An antibody Fv against a helical face of an Hpt domain

A glutamate stands out at this site, a negative charge beside a stretch of leucine and isoleucine side chains. It belongs to the target, an Hpt domain-containing protein from Aureimonas ureilytica. All the structures and binding effects described here were computed, and none was measured at the bench.

Target: MKMSSCSQDLPVFDRTILLTNCGGDETLVGEIEGLLLAQLSVARRSLREVAPDERMGIAHALKGTARSCGALRLGDLAARLEGEPEAEENVASVTEAILSLEETLRADLACVTGAG

Starting Fv: VH: QVQLPESGPRLVKPSETLSLTCSVSGESITSSEYLWTWIRQHPGKGLEWIGNILDGRITSYSPSLKTRLTISIDTSKNQFYLRLNSATAADTAVYYCARISLALSVLTSSDIDMDVWGQGTTVTVSS VL: DIVMTQSPLSLPVTPGEPASISCRSSQSFYFAGFKLRIDWYLQKPGQSPQLLIYLVSNRASGVPDRFSGSGSGTYFTLKISRVEAEDVGVYYCMQASFRTITFGQGTKVEIK

Numbering runs sequentially along each chain, without an antibody scheme. Residues marked heavy-chain or light-chain are the binder's, and all others are the target's. That glutamate, Glu31, began in a salt bridge with light-chain Arg99. Light-chain CDR-L1 phenylalanines covered the neighbouring hydrophobic surface, while heavy-chain Glu33 and Asp55 paired with Arg45 and Arg106. Each mutant was made from the best design so far, the template.

The first mutant combined heavy-chain S32R with light-chain F34L and S97R. Heavy-chain Ser32 had hydrogen-bonded to Ser41, light-chain Phe34 had lain against Ile32, Leu35, Leu36, Gln39 and Thr65, and light-chain Ser97 had grazed Leu35. With these installed, the Fv was predicted to be an inferior binder. No reliable pose emerged, so the cause could not be traced.

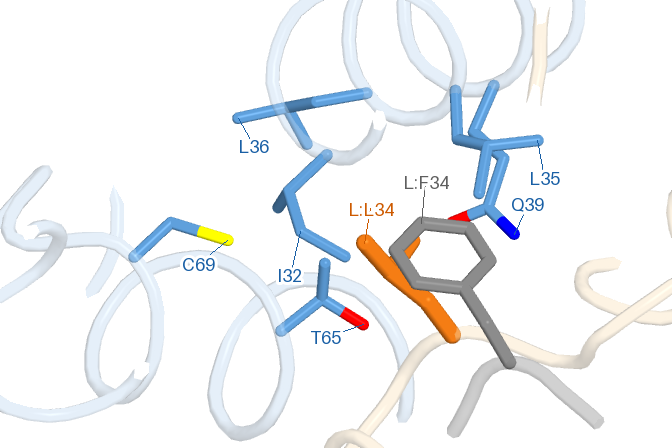
Light-chain F34L near Ile32, Leu35 and Thr65, with the old side chain gray, the new one orange and target residues blue. Each close-up shows one of several predicted models, with close polar atoms joined by dashes; the text follows the consensus of the predictions, so the two can differ.

Next came heavy-chain E33Q, L102F and L104I. In that chain, Glu33 had touched Ser41, Val42 and Arg45, Leu102 had rested on Leu35 and Ala38, and Leu104 had brushed Gln39. The modelled complex was less stable, and its geometry uncertain. Glutamine cannot form the salt bridge to Arg45, which may have contributed.

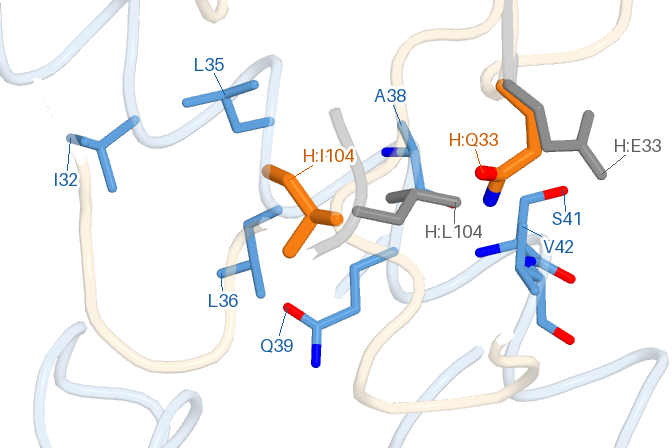
Heavy-chain E33Q and L104I laid onto the template's pose, near Gln39, Ser41 and Val42.

Heavy-chain S32G and light-chain S97N replaced the serines beside Ser41 and Leu35, respectively. When they were applied, contact with the target was expected to weaken. The Fv could not be placed with confidence, though glycine necessarily gave up the hydroxyl that had faced Ser41.

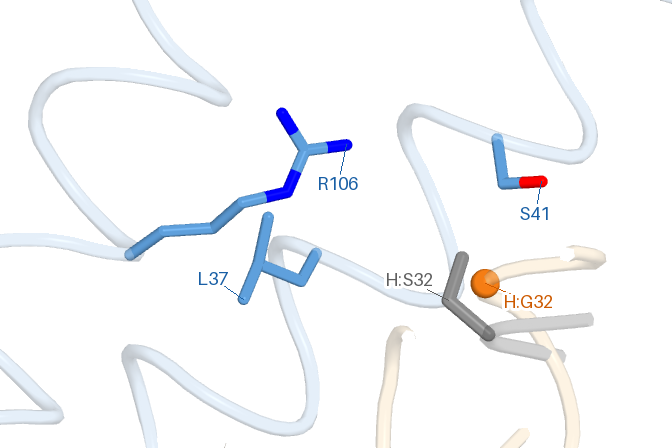
Heavy-chain S32G with Leu37, Ser41 and Arg106.

Heavy-chain L54F, in CDR-H2, was paired with light-chain S97R, in CDR-L3. The leucine had sat against Gly34, and the serine at the edge of Leu35. The predicted consequence was greatly strengthened binding, and this mutant became the template. Heavy-chain Phe54 spanned Gly34 and Leu37, light-chain Arg97 formed a salt bridge with Glu31, and heavy-chain Arg57 no longer crowded the like-charged Arg106. A glycine leaves a flat patch on a helix that plausibly suits a ring. Neither change was isolated, however, and S97R had not rescued the first mutant.

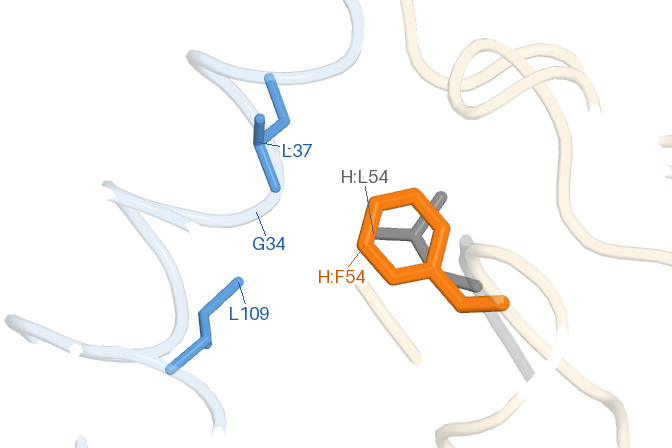
Heavy-chain L54F with Gly34, Leu37 and Leu109.

Heavy-chain F54I and light-chain F31I exchanged two rings for isoleucines. The first had covered Gly34 and Leu37, the second Leu18, Asn21, Cys22 and Ile32. With both in place, the Fv was predicted to be a far poorer binder. Heavy-chain Ile54 made no lasting contact, and light-chain Ile31 touched only Leu28 and Ile32. Hydrophobicity alone apparently could not replace aromatic reach.

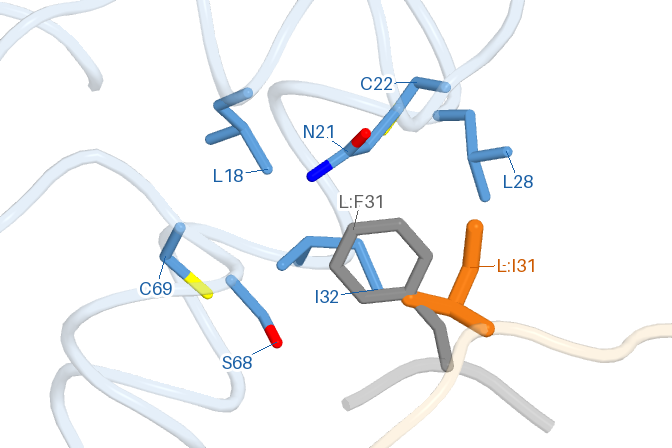
Light-chain F31I with Leu18, Asn21, Cys22, Leu28 and Ile32.

Heavy-chain S31R and F54K altered a serine with no regular target contact and the ring over Gly34 and Leu37. Following these changes, the computed complex was much less stable. It had no dependable pose, but lysine would be an awkward match for that nonpolar patch.

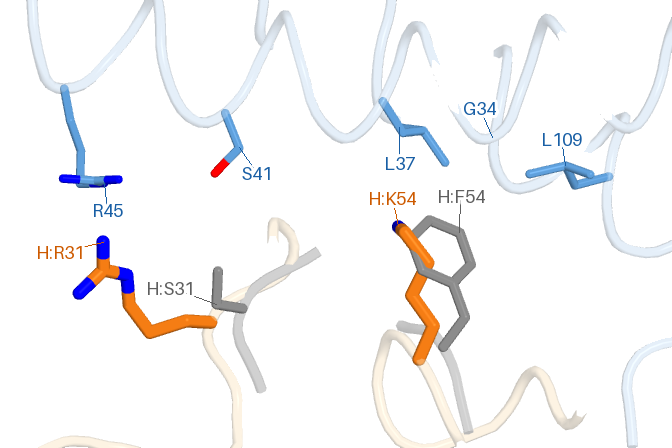
Heavy-chain F54K and S31R laid onto the template's pose, near Gly34, Leu37, Ser41 and Arg45.

Light-chain A32S and F98L followed. The alanine had touched Thr65 and hydrogen-bonded to it through the backbone, while the phenylalanine had lain along Gly30, Glu31, Gly34 and Leu35. Contact with the target was expected to weaken sharply. Light-chain Ser32 merely skimmed Ser68, and light-chain Leu98 met Leu28, Glu31, Ile32 and Leu35. The whole Fv shifted, and heavy-chain Glu33 lost Ser41 and Val42, suggesting that one or both original residues helped hold it in register.

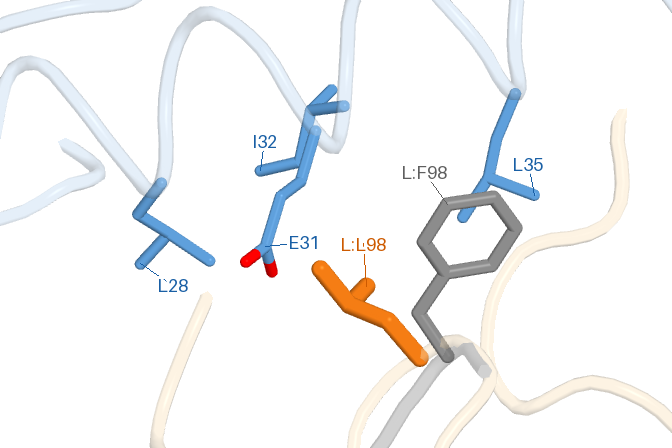
Light-chain F98L with Leu28, Glu31, Ile32 and Leu35, the template laid onto the new pose.

Another mutant carried heavy-chain S31A and F54E with light-chain R97E. The serine had no regular partner, the phenylalanine covered Gly34 and Leu37, and the arginine paired with Glu31. The computed consequence was greatly weakened binding, with no trustworthy pose. One new carboxylate would have faced a nonpolar patch and the other Glu31, and either could have been costly.

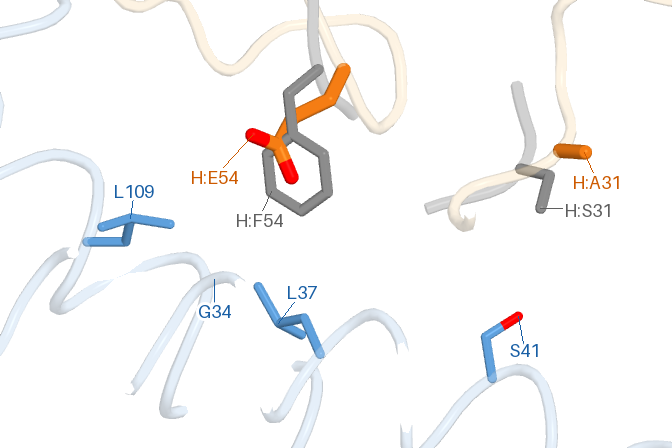
Heavy-chain F54E and S31A with Gly34, Leu37, Ser41 and Leu109.

Heavy-chain S32I and L102F enlarged two side chains. In this template the serine only brushed Leu37, Ala38, Ser41 and Arg106, while the leucine rested on Leu35 and Ala38. The Fv bearing them was predicted to be a markedly inferior binder. Heavy-chain Ile32 met Leu37 and Ser41, but heavy-chain Phe102 kept only Leu35. Heavy-chain Glu33 lost Ser41 and heavy-chain Phe54 lost Gly34, as though the added bulk had pushed its neighbours away.

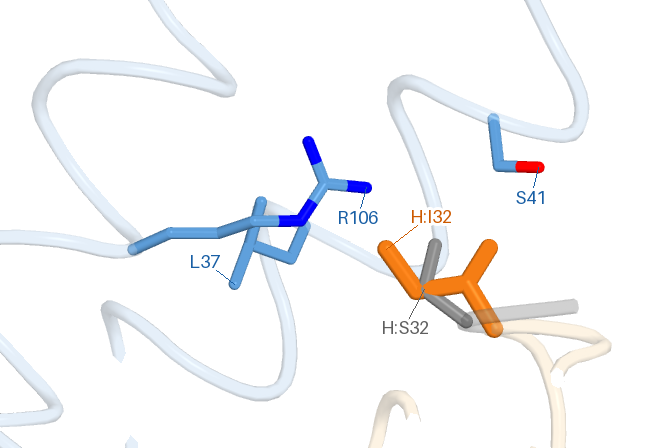
Heavy-chain S32I with Leu37, Ser41 and Arg106.

Heavy-chain I112F and light-chain F34Q changed an isoleucine touching Val42 and the ring against Ile32, Leu35, Leu36, Gln39 and Thr65. Afterwards the modelled complex was less stable. Heavy-chain Phe112 found no consistent partner, and light-chain Gln34 just grazed Gln39 and Thr65. Both positions gave up hydrophobic contact, the likely cost.

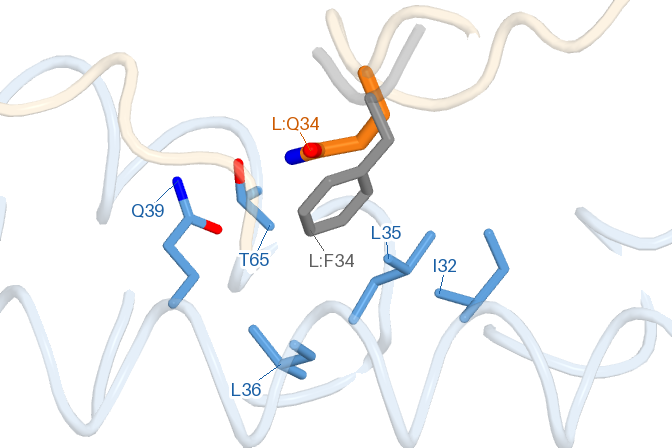
Light-chain F34Q with Ile32, Leu35, Leu36, Gln39 and Thr65.

Heavy-chain S32A and light-chain F34E revisited the serine near Ser41 and the same ring over Ile32, Leu35 and Leu36. When they were applied, contact was expected to weaken greatly. The alanine kept the serine's glancing contacts, whereas the glutamate made no lasting ones, and light-chain Ala32 lost its hydrogen bond to Thr65. A charge facing hydrophobic side chains seemed the likelier cause.

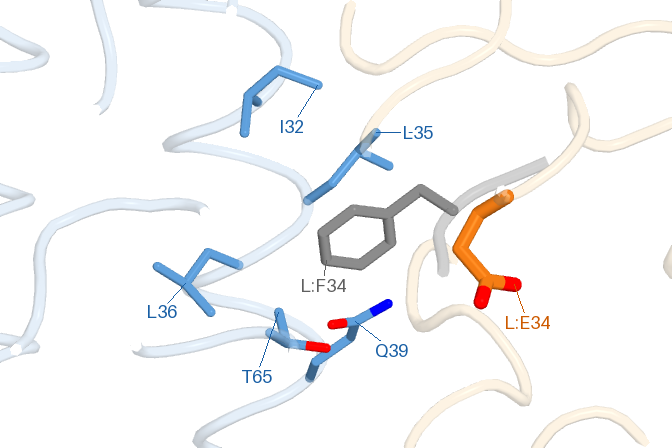
Light-chain F34E with Ile32, Leu35, Leu36, Gln39 and Thr65.

Heavy-chain L107V, in CDR-H3, came with light-chain G33N, in CDR-L1. The leucine had by now only skimmed Ser46, and the glycine had no regular contact. The predicted consequence was strengthened binding, and this became the template. Heavy-chain Val107 settled against Val42, heavy-chain Val106 gained Leu35 and Gln39, and light-chain Asn33 brushed Ala61 and Thr65. A better-seated CDR-H3 may have outweighed the loss of the hydrogen bond from light-chain Ala32 to Thr65.

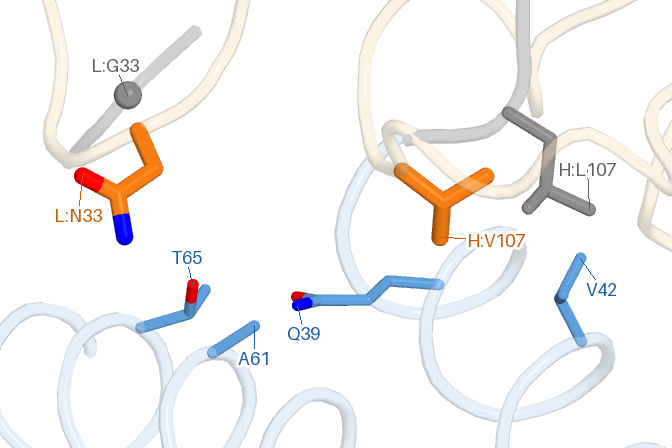
Heavy-chain L107V and light-chain G33N with Gln39, Val42, Ala61 and Thr65, the previous template laid onto the new pose.

Heavy-chain L35S, V107L and I112G were then made together. Of the old residues, only the valine consistently touched the target, at Val42. With these installed, the Fv was predicted to be a far worse binder, and its placement was unresolved. Earlier templates had tolerated the restored leucine, so trimming the other two side chains may have removed support for the loops.

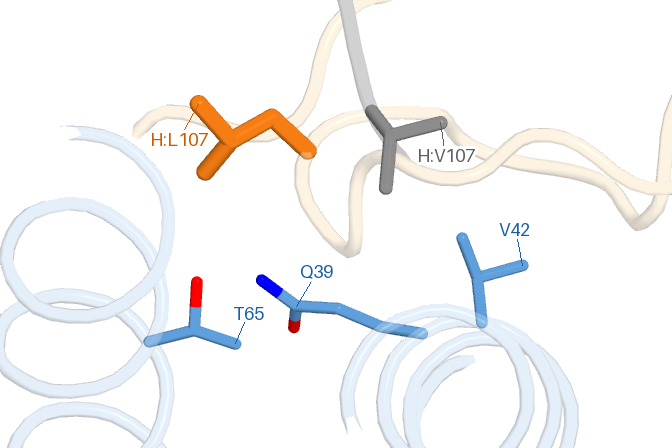
Heavy-chain V107L laid onto the template's pose, near Gln39, Val42 and Thr65.

Light-chain F31S and R99S shortened two large side chains. The ring had contacted Leu18, Asn21, Cys22, Ile32, Ser68 and Cys69, and the arginine Glu31 and Thr113. The computed complex was far less stable. The pose moved, and light-chain Ser31 had no steady partner, although light-chain Ser99 still hydrogen-bonded to Glu31. Vacating the ring's broad contact surface was probably the greater loss.

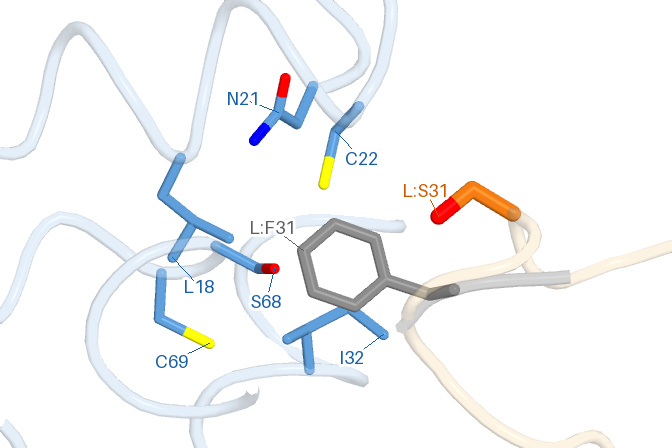
Light-chain F31S with Leu18, Asn21, Cys22, Ile32, Ser68 and Cys69.

Heavy-chain D55S and light-chain F34Y altered the aspartate paired with Arg106 and the ring on Ile32, Leu35, Leu36 and Thr65. Contact with the target was expected to weaken severely, and no convincing pose was found. Losing the salt bridge or burying a hydroxyl could each have been responsible.

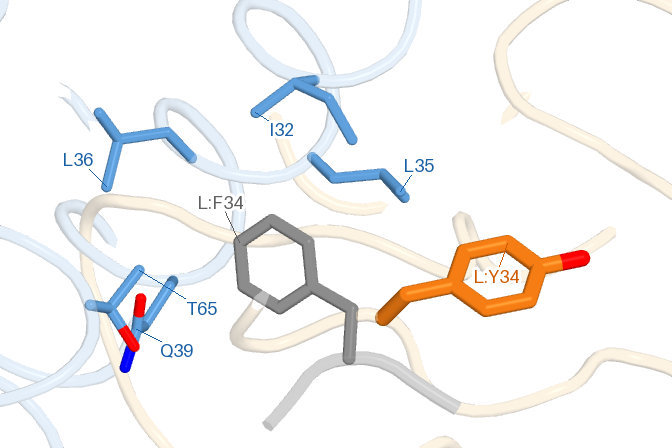
Light-chain F34Y laid onto the template's pose, near Ile32, Leu35, Leu36 and Thr65.

Heavy-chain S101N was combined with light-chain V56I and T100S. The threonine had grazed Glu31, and the other two had no regular target contact. The predicted consequence was strengthened binding, and all three were kept. The new residues touched no more than the old ones. Heavy-chain Glu33 gained contact with Ala38, and heavy-chain Arg57, which had drifted back toward Arg106, moved off again, but the contacts did not clearly explain the gain.

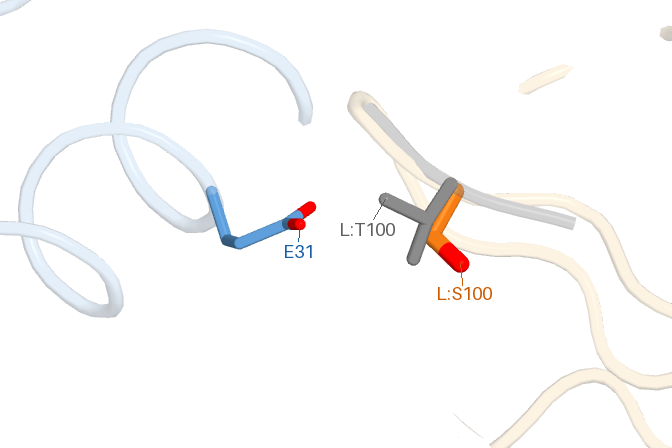
Light-chain T100S with Glu31.

That mutant was the best overall, predicted to bind far better than the starting Fv, with a confidently modelled interface. It carried heavy-chain L54F, S101N and L107V and light-chain G33N, V56I, S97R and T100S.

Final Fv: VH: QVQLPESGPRLVKPSETLSLTCSVSGESITSSEYLWTWIRQHPGKGLEWIGNIFDGRITSYSPSLKTRLTISIDTSKNQFYLRLNSATAADTAVYYCARINLALSVVTSSDIDMDVWGQGTTVTVSS VL: DIVMTQSPLSLPVTPGEPASISCRSSQSFYFANFKLRIDWYLQKPGQSPQLLIYLISNRASGVPDRFSGSGSGTYFTLKISRVEAEDVGVYYCMQARFRSITFGQGTKVEIK

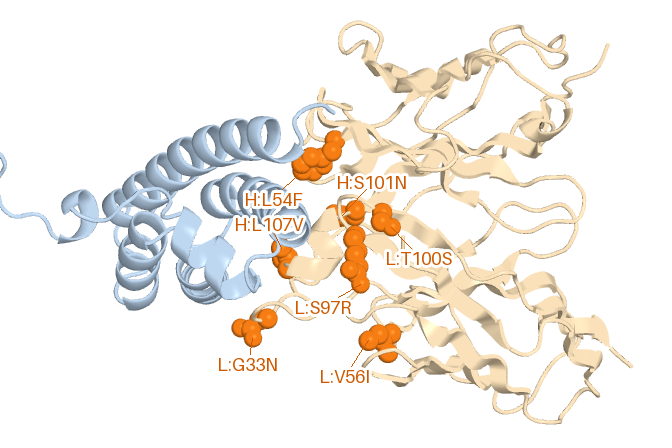
The final complex, with the target pale blue, the binder pale orange and side chains that differ from the start as orange spheres.

Although no change was tested alone, the predictions favored phenylalanines across this target's nonpolar surface: light-chain Phe31 against Leu18, Cys22 and Cys69, light-chain Phe34 against Ile32 and Leu35, light-chain Phe98 over Gly34, and heavy-chain Phe54 against Leu37. Between these, they favored aliphatic side chains, with heavy-chain Leu102 and Val106 on Leu35 and heavy-chain Val107 on Val42.

Around that core, the models preferred acidic heavy-chain Glu33 and Asp55 opposite Arg45 and Arg106, and light-chain Arg97 and Arg99 beside Glu31. In the final model, Glu31 was held by side-chain packing and backbone hydrogen bonds from CDR-L3, without a salt bridge. The predictions argued against replacing the rings with smaller, polar or charged residues, removing the acidic partners, or adding bulk at heavy-chain positions 32 and 102.